# Reading a nanobody interface on serine O-acetyltransferase, one mutation at a time

The target is serine O-acetyltransferase from Alteromonadales, possibly one domain of it; the enzyme family carries out the first step of making cysteine from serine. The binder is a nanobody. All structures here are computed models, and every binding effect is likewise a computer prediction, not a laboratory measurement.

Target sequence: MKKESSVIRLYRLANYFYRKDYKGIARVLTRVLRLLFSAEIPASCYLGCGVELKHGGLGIVLHDNLQVGENTVIYQNVTIGGREQHGTPKIGKGVYIGAGACILGNVIVGDGARIGASSVVLKDVVEGTTVVGNPARQVEK
Starting nanobody sequence: QVQLQESGGGLVQAGGSLRLSCAVSGITFSRLIMYWYRQAPGKQRELVAIITKNGKPGYADSAKGRFTISRDNTKNTVYLQMDNLKPEDTAVYYCNAYRRSSSYWGQGTQVTVSS

Predicted starting complex, target first:
């Protein structure tokens, strides 16, 4: 396994205590993470092996219980949050999420998808495809 | 108790402008994702605009290029500037706040665009 960044290692520690039902400790570690990295990464998230948060996770805001598949790369200032349906996005494996992108609501982002910088994703993204824009649209080959 | 209060609706001629406001109380405004929706008579409620806690706006196709969403965290208020209004924009406009899987709605403000 490649050496994980400091932000990911701190998240993994917070997640460990969260899963062991030491929620007070997990909350403290998550607060430390926010102070050190300026990132909101809930201990309840499921970030797969090899997930990268670029630029130390700067400005990244993730939803509670977010599932992110292995080897997905998330650039700075990305927001992954909920919309009126009380659902969270599900992010597949090997996904690329460009800087400043927003993924909002009960959205499935398929494996290998690429989300362009500053894009606003409000609908499912087919695996292996690239979407850009506000609102995001699939780019033709 | 969380309260969202829309204002700024009214009657305007086509091509005109309106600015809607939504004041939020009873919850930490800076942590909210804010939305504007609208519902015309006999139609389903539709998304108009989104603004994240960091101020990143997003728009539905019907609004892009004509409407501008903004927020002022010091006044706990989100705004919708609507320009070049068309009769098709006639609807009740609703403010919506989202936090931690909870969704809060305002009462709505009527916007009527005449020919």

Both chains are numbered sequentially from their first residue, not by an antibody scheme. The site on the target combines strand residues such as Thr79, Cys102 and Leu104 with loops around His63, Gly82 to Glu84, Ser118 and Asn134. It therefore offers greasy patches, charged groups and exposed backbone. In the starting model, the binder's CDR2 lies along the strands and the 118 and 134 loops, while CDR1 and CDR3 meet the loops at 63 and 82 to 84.

Each step mutates the best design so far, called the parent.

## 1. K53Y

Problem: Binder residue Lys53 sits in CDR2. What happens when it becomes tyrosine?

Solution: K53Y is predicted to boost binding greatly, and it becomes the parent. Lys53 forms a salt bridge with target Glu40; Tyr53 gives that up and lies against target Val61 instead. An uncharged side chain may simply suit the nonpolar valine better.

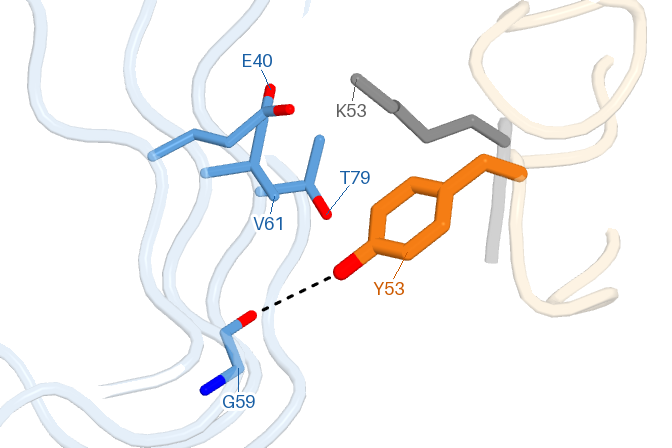
Close-up of K53Y, with the old side chain in gray, the new one in orange and target residues, including Glu40 and Val61, in blue. In every panel, a dashed line is a polar contact in that particular model; the text follows the consensus of the predictions, so the two can differ.

## 2. Y53P + K56Q

Problem: Two CDR2 positions change together: Tyr53 to proline and Lys56 to glutamine. Does the pair help?

Solution: Predicted binding stays about the same, so the parent is kept. Pro53 has no lasting contact in place of Tyr53's with Val61. Gln56 still touches Cys102 but loses Lys56's contact with Ser118 and its side-chain hydrogen bond to that residue's backbone. Elsewhere, binder Thr52 meets Thr79, Asn54 hydrogen-bonds to the backbone of Gly59, and Arg99 pairs with Glu40. These gains may offset the losses, though the pair cannot be separated.

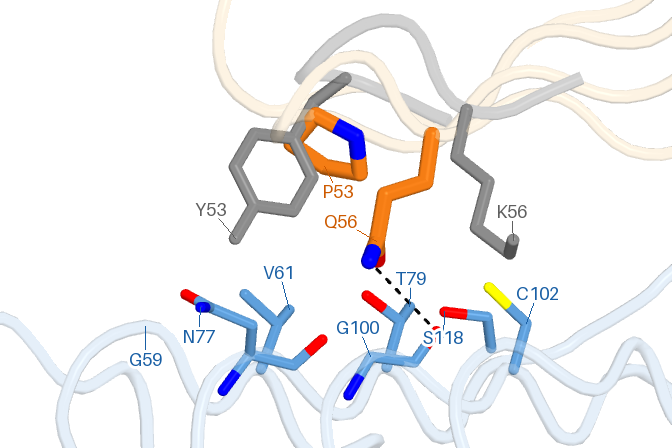
Close-up of Y53P and K56Q near target Val61, Thr79, Cys102 and Ser118.

## 3. K56F

Problem: Lys56 in CDR2 becomes phenylalanine, alone. Is an aromatic ring a good exchange for the charged chain?

Solution: K56F is predicted to diminish binding, and the parent stays. Phe56 keeps the contacts with Cys102 and Ser118 and adds Val120, but it cannot make Lys56's hydrogen bond to the Ser118 backbone. Losing that polar link may cost more than the added greasy contact returns in this parent.

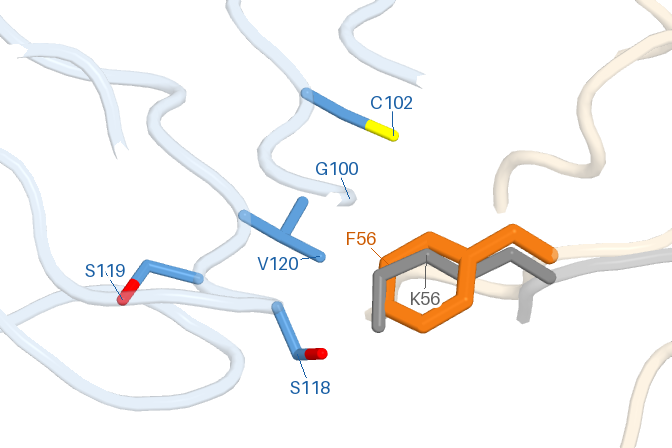
Close-up of K56F near target Cys102, Ser118 and Val120.

## 4. Y98V

Problem: Tyr98 is in CDR3. Can the much smaller valine take its place?

Solution: The mutant is predicted to bind more weakly, so the parent is unchanged. Tyr98 hydrogen-bonds to His63 and lies against His63, Gly82, Arg83 and Glu84; Val98 keeps only Gly82. Arg99 and Arg100 gain salt bridges with Glu40, and Arg100 also meets Asp64. Here the new charge pairs apparently do not make up for the lost ring and hydroxyl.

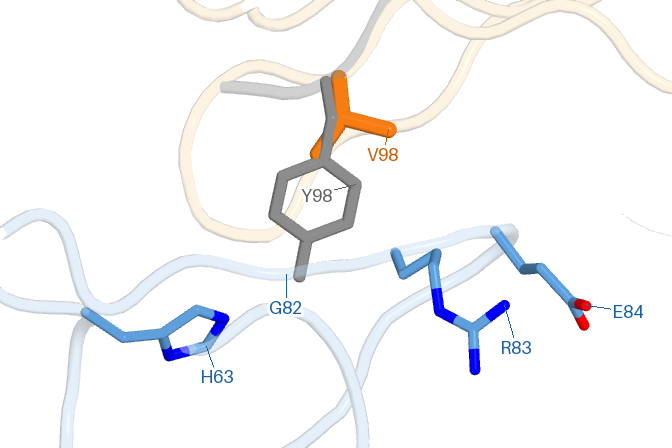
Close-up of Y98V near target His63, Gly82, Arg83 and Glu84.

## 5. P57I

Problem: Pro57 in CDR2 becomes isoleucine. Does it matter, if only the backbone bonds to the target here?

Solution: P57I is predicted to diminish binding, and the parent remains. The backbone hydrogen bond to Asn134 survives. The change shows next door: Lys56 loses its contact with Ser118 and the hydrogen bond to its backbone, touching Gly100 instead. Isoleucine lacks proline's rigid ring, so the loop may be held less firmly.

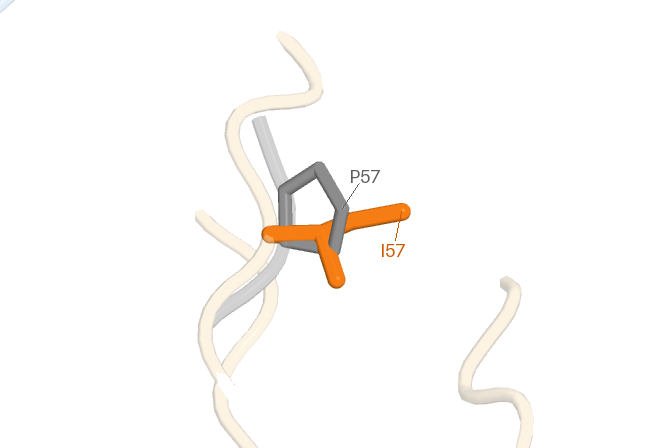
Close-up of P57I, where no target residue is close enough to be drawn.

## 6. Y59S + Y98T

Problem: Tyr59, at the end of CDR2, becomes serine while Tyr98 in CDR3 becomes threonine. How does the design respond to losing both rings?

Solution: The pair is predicted to bind more weakly, leaving the parent in place. Ser59 keeps the backbone hydrogen bond to Asn134. Thr98 swaps Tyr98's broad contacts for a side-chain hydrogen bond to the Gly82 backbone. Arg100 and Ser101 gain contacts with Asp64, while Lys64 loses its bond to the Asn134 backbone. The smaller residue at 98 may explain part of this, but neither mutation is isolated.

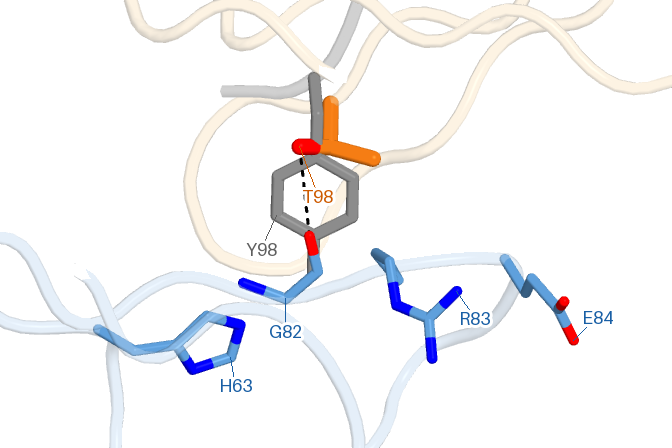
Close-up of Y98T near target His63, Gly82, Arg83 and Glu84.

## 7. Y35W

Problem: Tyr35 in CDR1 becomes tryptophan, a larger aromatic. Is aromatic character enough?

Solution: Y35W is predicted to diminish binding greatly, and the parent stays. Trp35 still lies against Arg83 and adds Leu104, but Tyr35's side-chain hydrogen bond to the Gly82 backbone is gone. The loss of the tyrosine hydroxyl is a likely contributor.

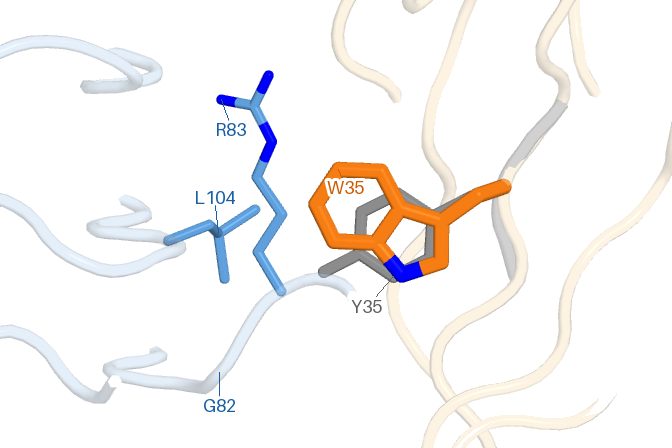
Close-up of Y35W near target Gly82, Arg83 and Leu104.

## 8. R31V + S103G

Problem: Arg31 in CDR1 becomes valine and Ser103 in CDR3 becomes glycine. Can both be trimmed?

Solution: The double mutant is predicted to bind more weakly, so the parent is kept. Arg31 sits near the like-charged Arg34 but also forms a salt bridge with Glu40; Val31 has no lasting contact. Ser103 rests on Glu84, whereas Gly103 only grazes Gln85. Arg99 picks up the Glu40 salt bridge, apparently without full compensation. Smaller side chains reach less of the target, but the two effects remain tangled.

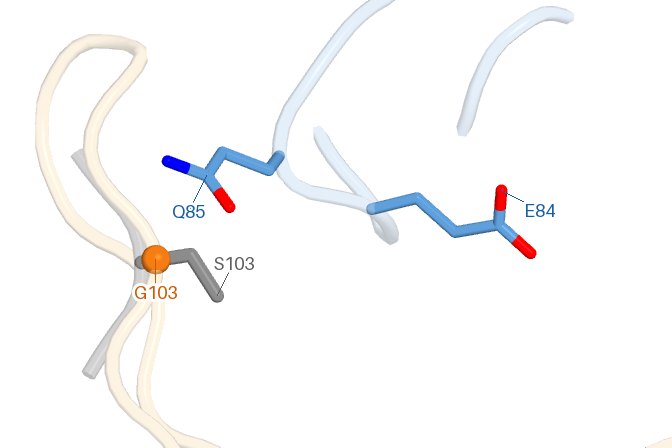
Close-up of S103G near target Glu84 and Gln85.

## 9. T52E

Problem: Thr52 in CDR2 makes only slight contact with Cys102. Is there room for a longer, charged glutamate?

Solution: T52E is predicted to bind far more weakly, and the parent is unchanged. The model no longer places the binder reliably, so there are no new contacts to interpret. A negative charge is probably unwelcome beside this largely uncharged strand surface.

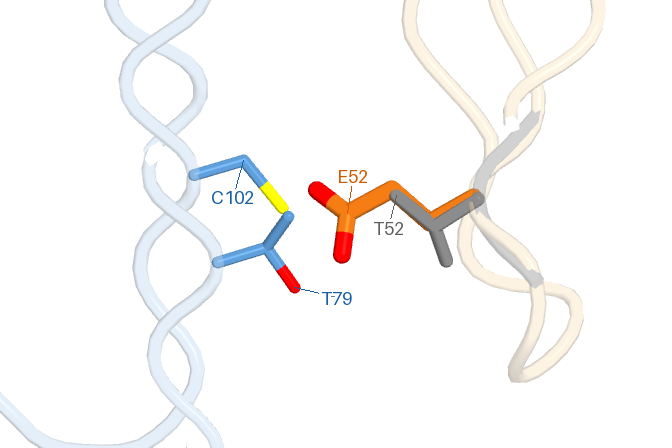
T52E laid onto the earlier design's pose, near target Thr79 and Cys102.

## 10. I50D

Problem: Ile50, also in CDR2, lies against Leu104. What if it becomes aspartate?

Solution: I50D is predicted to diminish binding greatly, and the parent stays. Again the binder's placement is too uncertain to read contacts from. Exchanging a greasy side chain for a charged one next to leucine is a plausible cause.

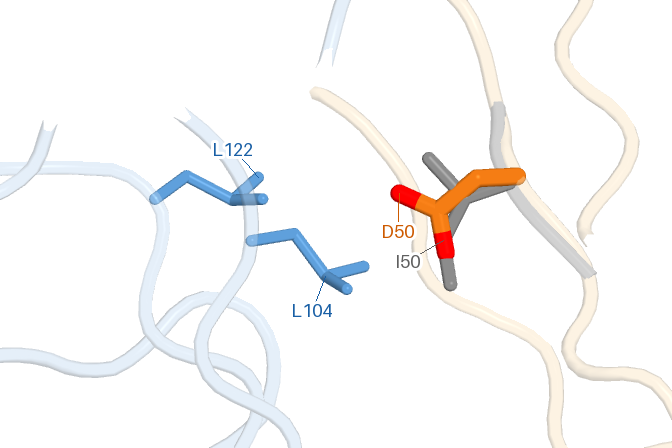
I50D laid onto the earlier design's pose, near target Leu104 and Leu122.

## 11. T52V

Problem: Position 52 returns, this time with valine, close to threonine in size but without the hydroxyl. Does that change much?

Solution: T52V is predicted to boost binding, and it becomes the parent. Where Thr52 only grazes Cys102, Val52 settles against Thr79, Cys102 and Leu104. A nonpolar side chain probably matches this surface better.

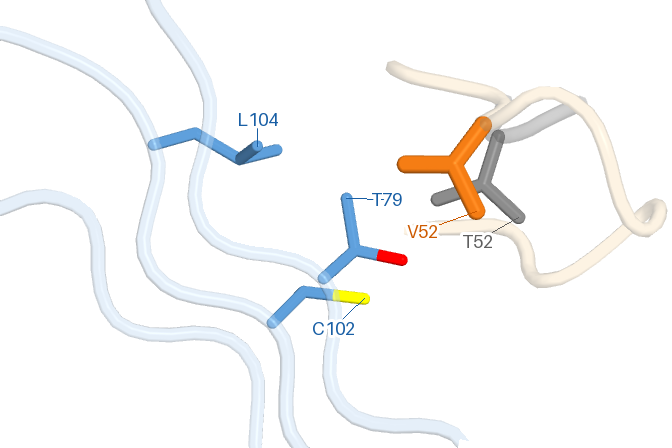
Close-up of T52V near target Thr79, Cys102 and Leu104.

## 12. Y35L

Problem: Tyr35 in CDR1 becomes leucine, which is greasy but has neither ring nor hydroxyl. Can it stand in?

Solution: The mutant is predicted to bind far more weakly, so the parent remains. No reliable placement emerges for Leu35. What leucine certainly cannot supply is Tyr35's hydrogen bond to the Gly82 backbone, a loss it shares with tryptophan and a possible common cause.

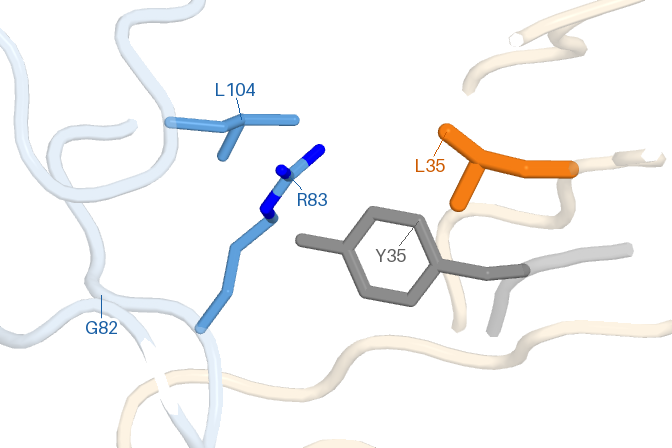
Close-up of Y35L near target Gly82, Arg83 and Leu104.

## 13. Y53H + K56F

Problem: Tyr53 becomes histidine and Lys56 becomes phenylalanine, now in a parent carrying Val52. How do the two CDR2 rings fare together?

Solution: The pair is predicted to bind more tightly, and it becomes the parent. His53 keeps Val61 and adds Thr79. Phe56 gives up the hydrogen bond to the Ser118 backbone but touches Cys102, Ser118 and Val120. Arg99 also gains a salt bridge with Glu40. The wider contact may outweigh the lost bond, but K56F alone did worse in an earlier parent, so the credit cannot be assigned to either mutation.

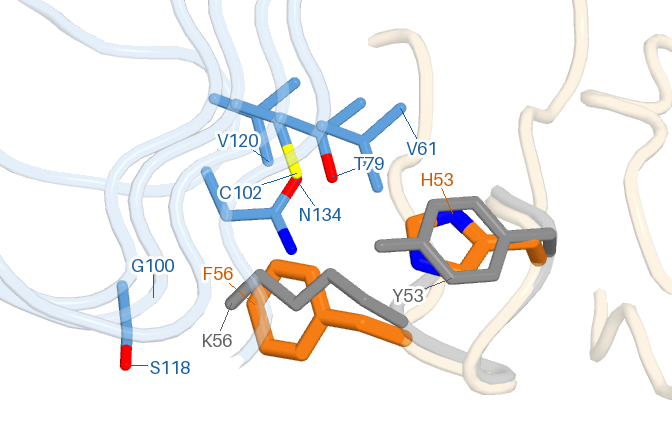
Close-up of Y53H and K56F near target Val61, Thr79, Cys102, Ser118 and Val120.

## 14. G58L + Y98N

Problem: Gly58 in CDR2 becomes leucine and Tyr98 in CDR3 becomes asparagine. Is there space for one and a substitute for the other?

Solution: The pair is predicted to diminish binding greatly, and the parent stays. Gly58 only grazes Val120 and Asn134, while Tyr98 holds its contacts around His63 and Arg83. Neither replacement has a trustworthy placement, so the contacts cannot say which does the harm. Leucine's bulk at a glycine position is one possible factor.

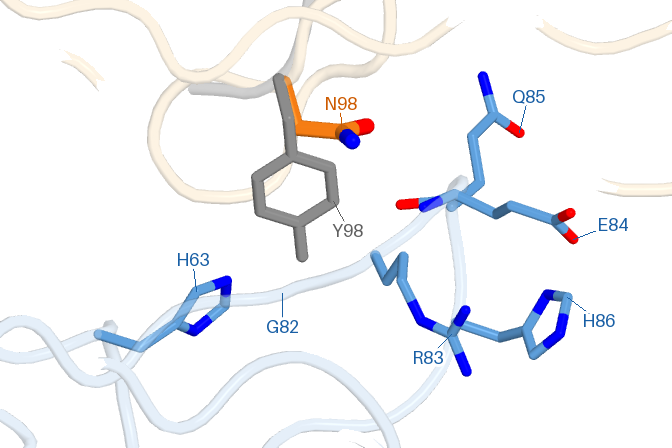
Close-up of Y98N near target His63, Gly82, Arg83 and Glu84.

## 15. R31Q + Y98N

Problem: Y98N appears again, now with Arg31 in CDR1 changed to glutamine. Do polar side chains suffice at both positions?

Solution: The double mutant is predicted to bind more weakly, leaving the parent as it was. Arg31 lies along Arg34 despite their like charges; Gln31 only grazes Arg34 and Glu40. Asn98 retains Gly82 but not the rest of Tyr98's contacts. Arg100 gains Pro42, and Ser103 loses Glu84. Both replacements are smaller and reach less, though their shares are unknown.

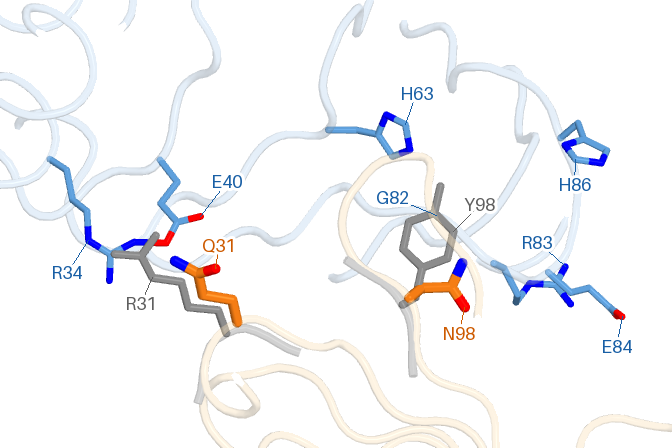
Close-up of R31Q and Y98N near target Arg34, Glu40, His63 and Arg83.

## 16. Y98V

Problem: Y98V was weaker in an earlier parent. Does valine behave the same way with Val52, His53 and Phe56 present?

Solution: This time predicted binding is about level, and the parent is kept. Val98 again holds only Gly82, losing the hydrogen bond to His63. Now Arg100 reaches Pro42, and Ser103 hydrogen-bonds to the Glu84 backbone. Those gains may balance the loss here.

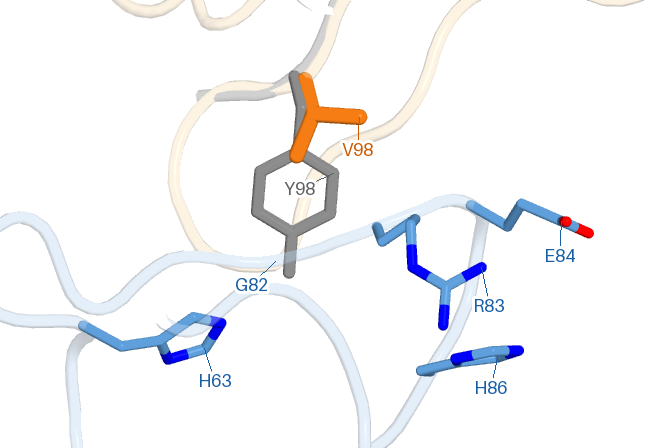
Close-up of Y98V near target His63, Gly82, Arg83 and Glu84.

## 17. R31I

Problem: Arg31 becomes isoleucine, with nothing else altered. Does removing a like charge near Arg34 help?

Solution: R31I is predicted to diminish binding, so the parent stays. Arg31's contact with Arg34 disappears, and Ile31 finds no lasting one. Arginine's longer chain may be worth more for its reach than its charge costs.

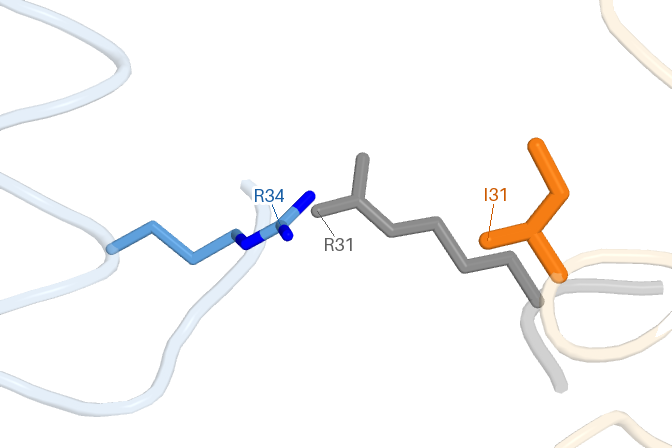
Close-up of R31I near target Arg34.

## The resulting design

The best design is the parent from step 13, which differs from the start by T52V, K53H and K56F. It is predicted to bind far more tightly than the starting nanobody.

Final nanobody sequence: QVQLQESGGGLVQAGGSLRLSCAVSGITFSRLIMYWYRQAPGKQRELVAIIVHNGFPGYADSAKGRFTISRDNTKNTVYLQMDNLKPEDTAVYYCNAYRRSSSYWGQGTQVTVSS

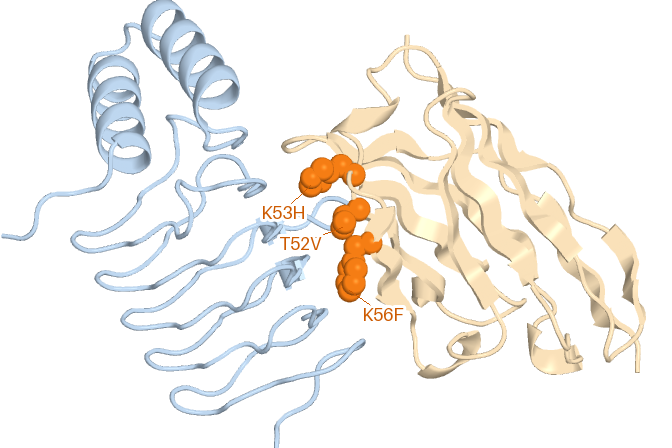
The whole final complex, with the target in pale blue, the binder in pale orange and the side chains that differ from the start as orange spheres.

## What this target wants from a binder

The predictions favor a CDR2 that is mostly nonpolar where it meets the strands. Position 52 favors valine over threonine, and glutamate should be avoided. Position 50 favors isoleucine over aspartate, the only alternative tried. At 53, tyrosine is favored over lysine; histidine is promising, but was tested only alongside K56F. Phenylalanine at 56 depends on its surroundings: it does worse alone beside Thr52 and Tyr53, better when it arrives with His53 beside Val52. Proline is favored at 57.

In CDR1, Tyr35 needs its ring and hydroxyl together, since neither tryptophan nor leucine replaces it. Arg31 is worth keeping for its reach: isoleucine alone is weaker, and valine and glutamine also appear in weaker pairs.

In CDR3, Tyr98 is a sound default at the His63 loop, but valine draws level in the final background, so its value depends on context. Acidic Glu40 and Asp64 invite the arginines at 99 and 100, although neither arginine was mutated. Positions 58, 59 and 103 changed only in pairs, so their own preferences remain open.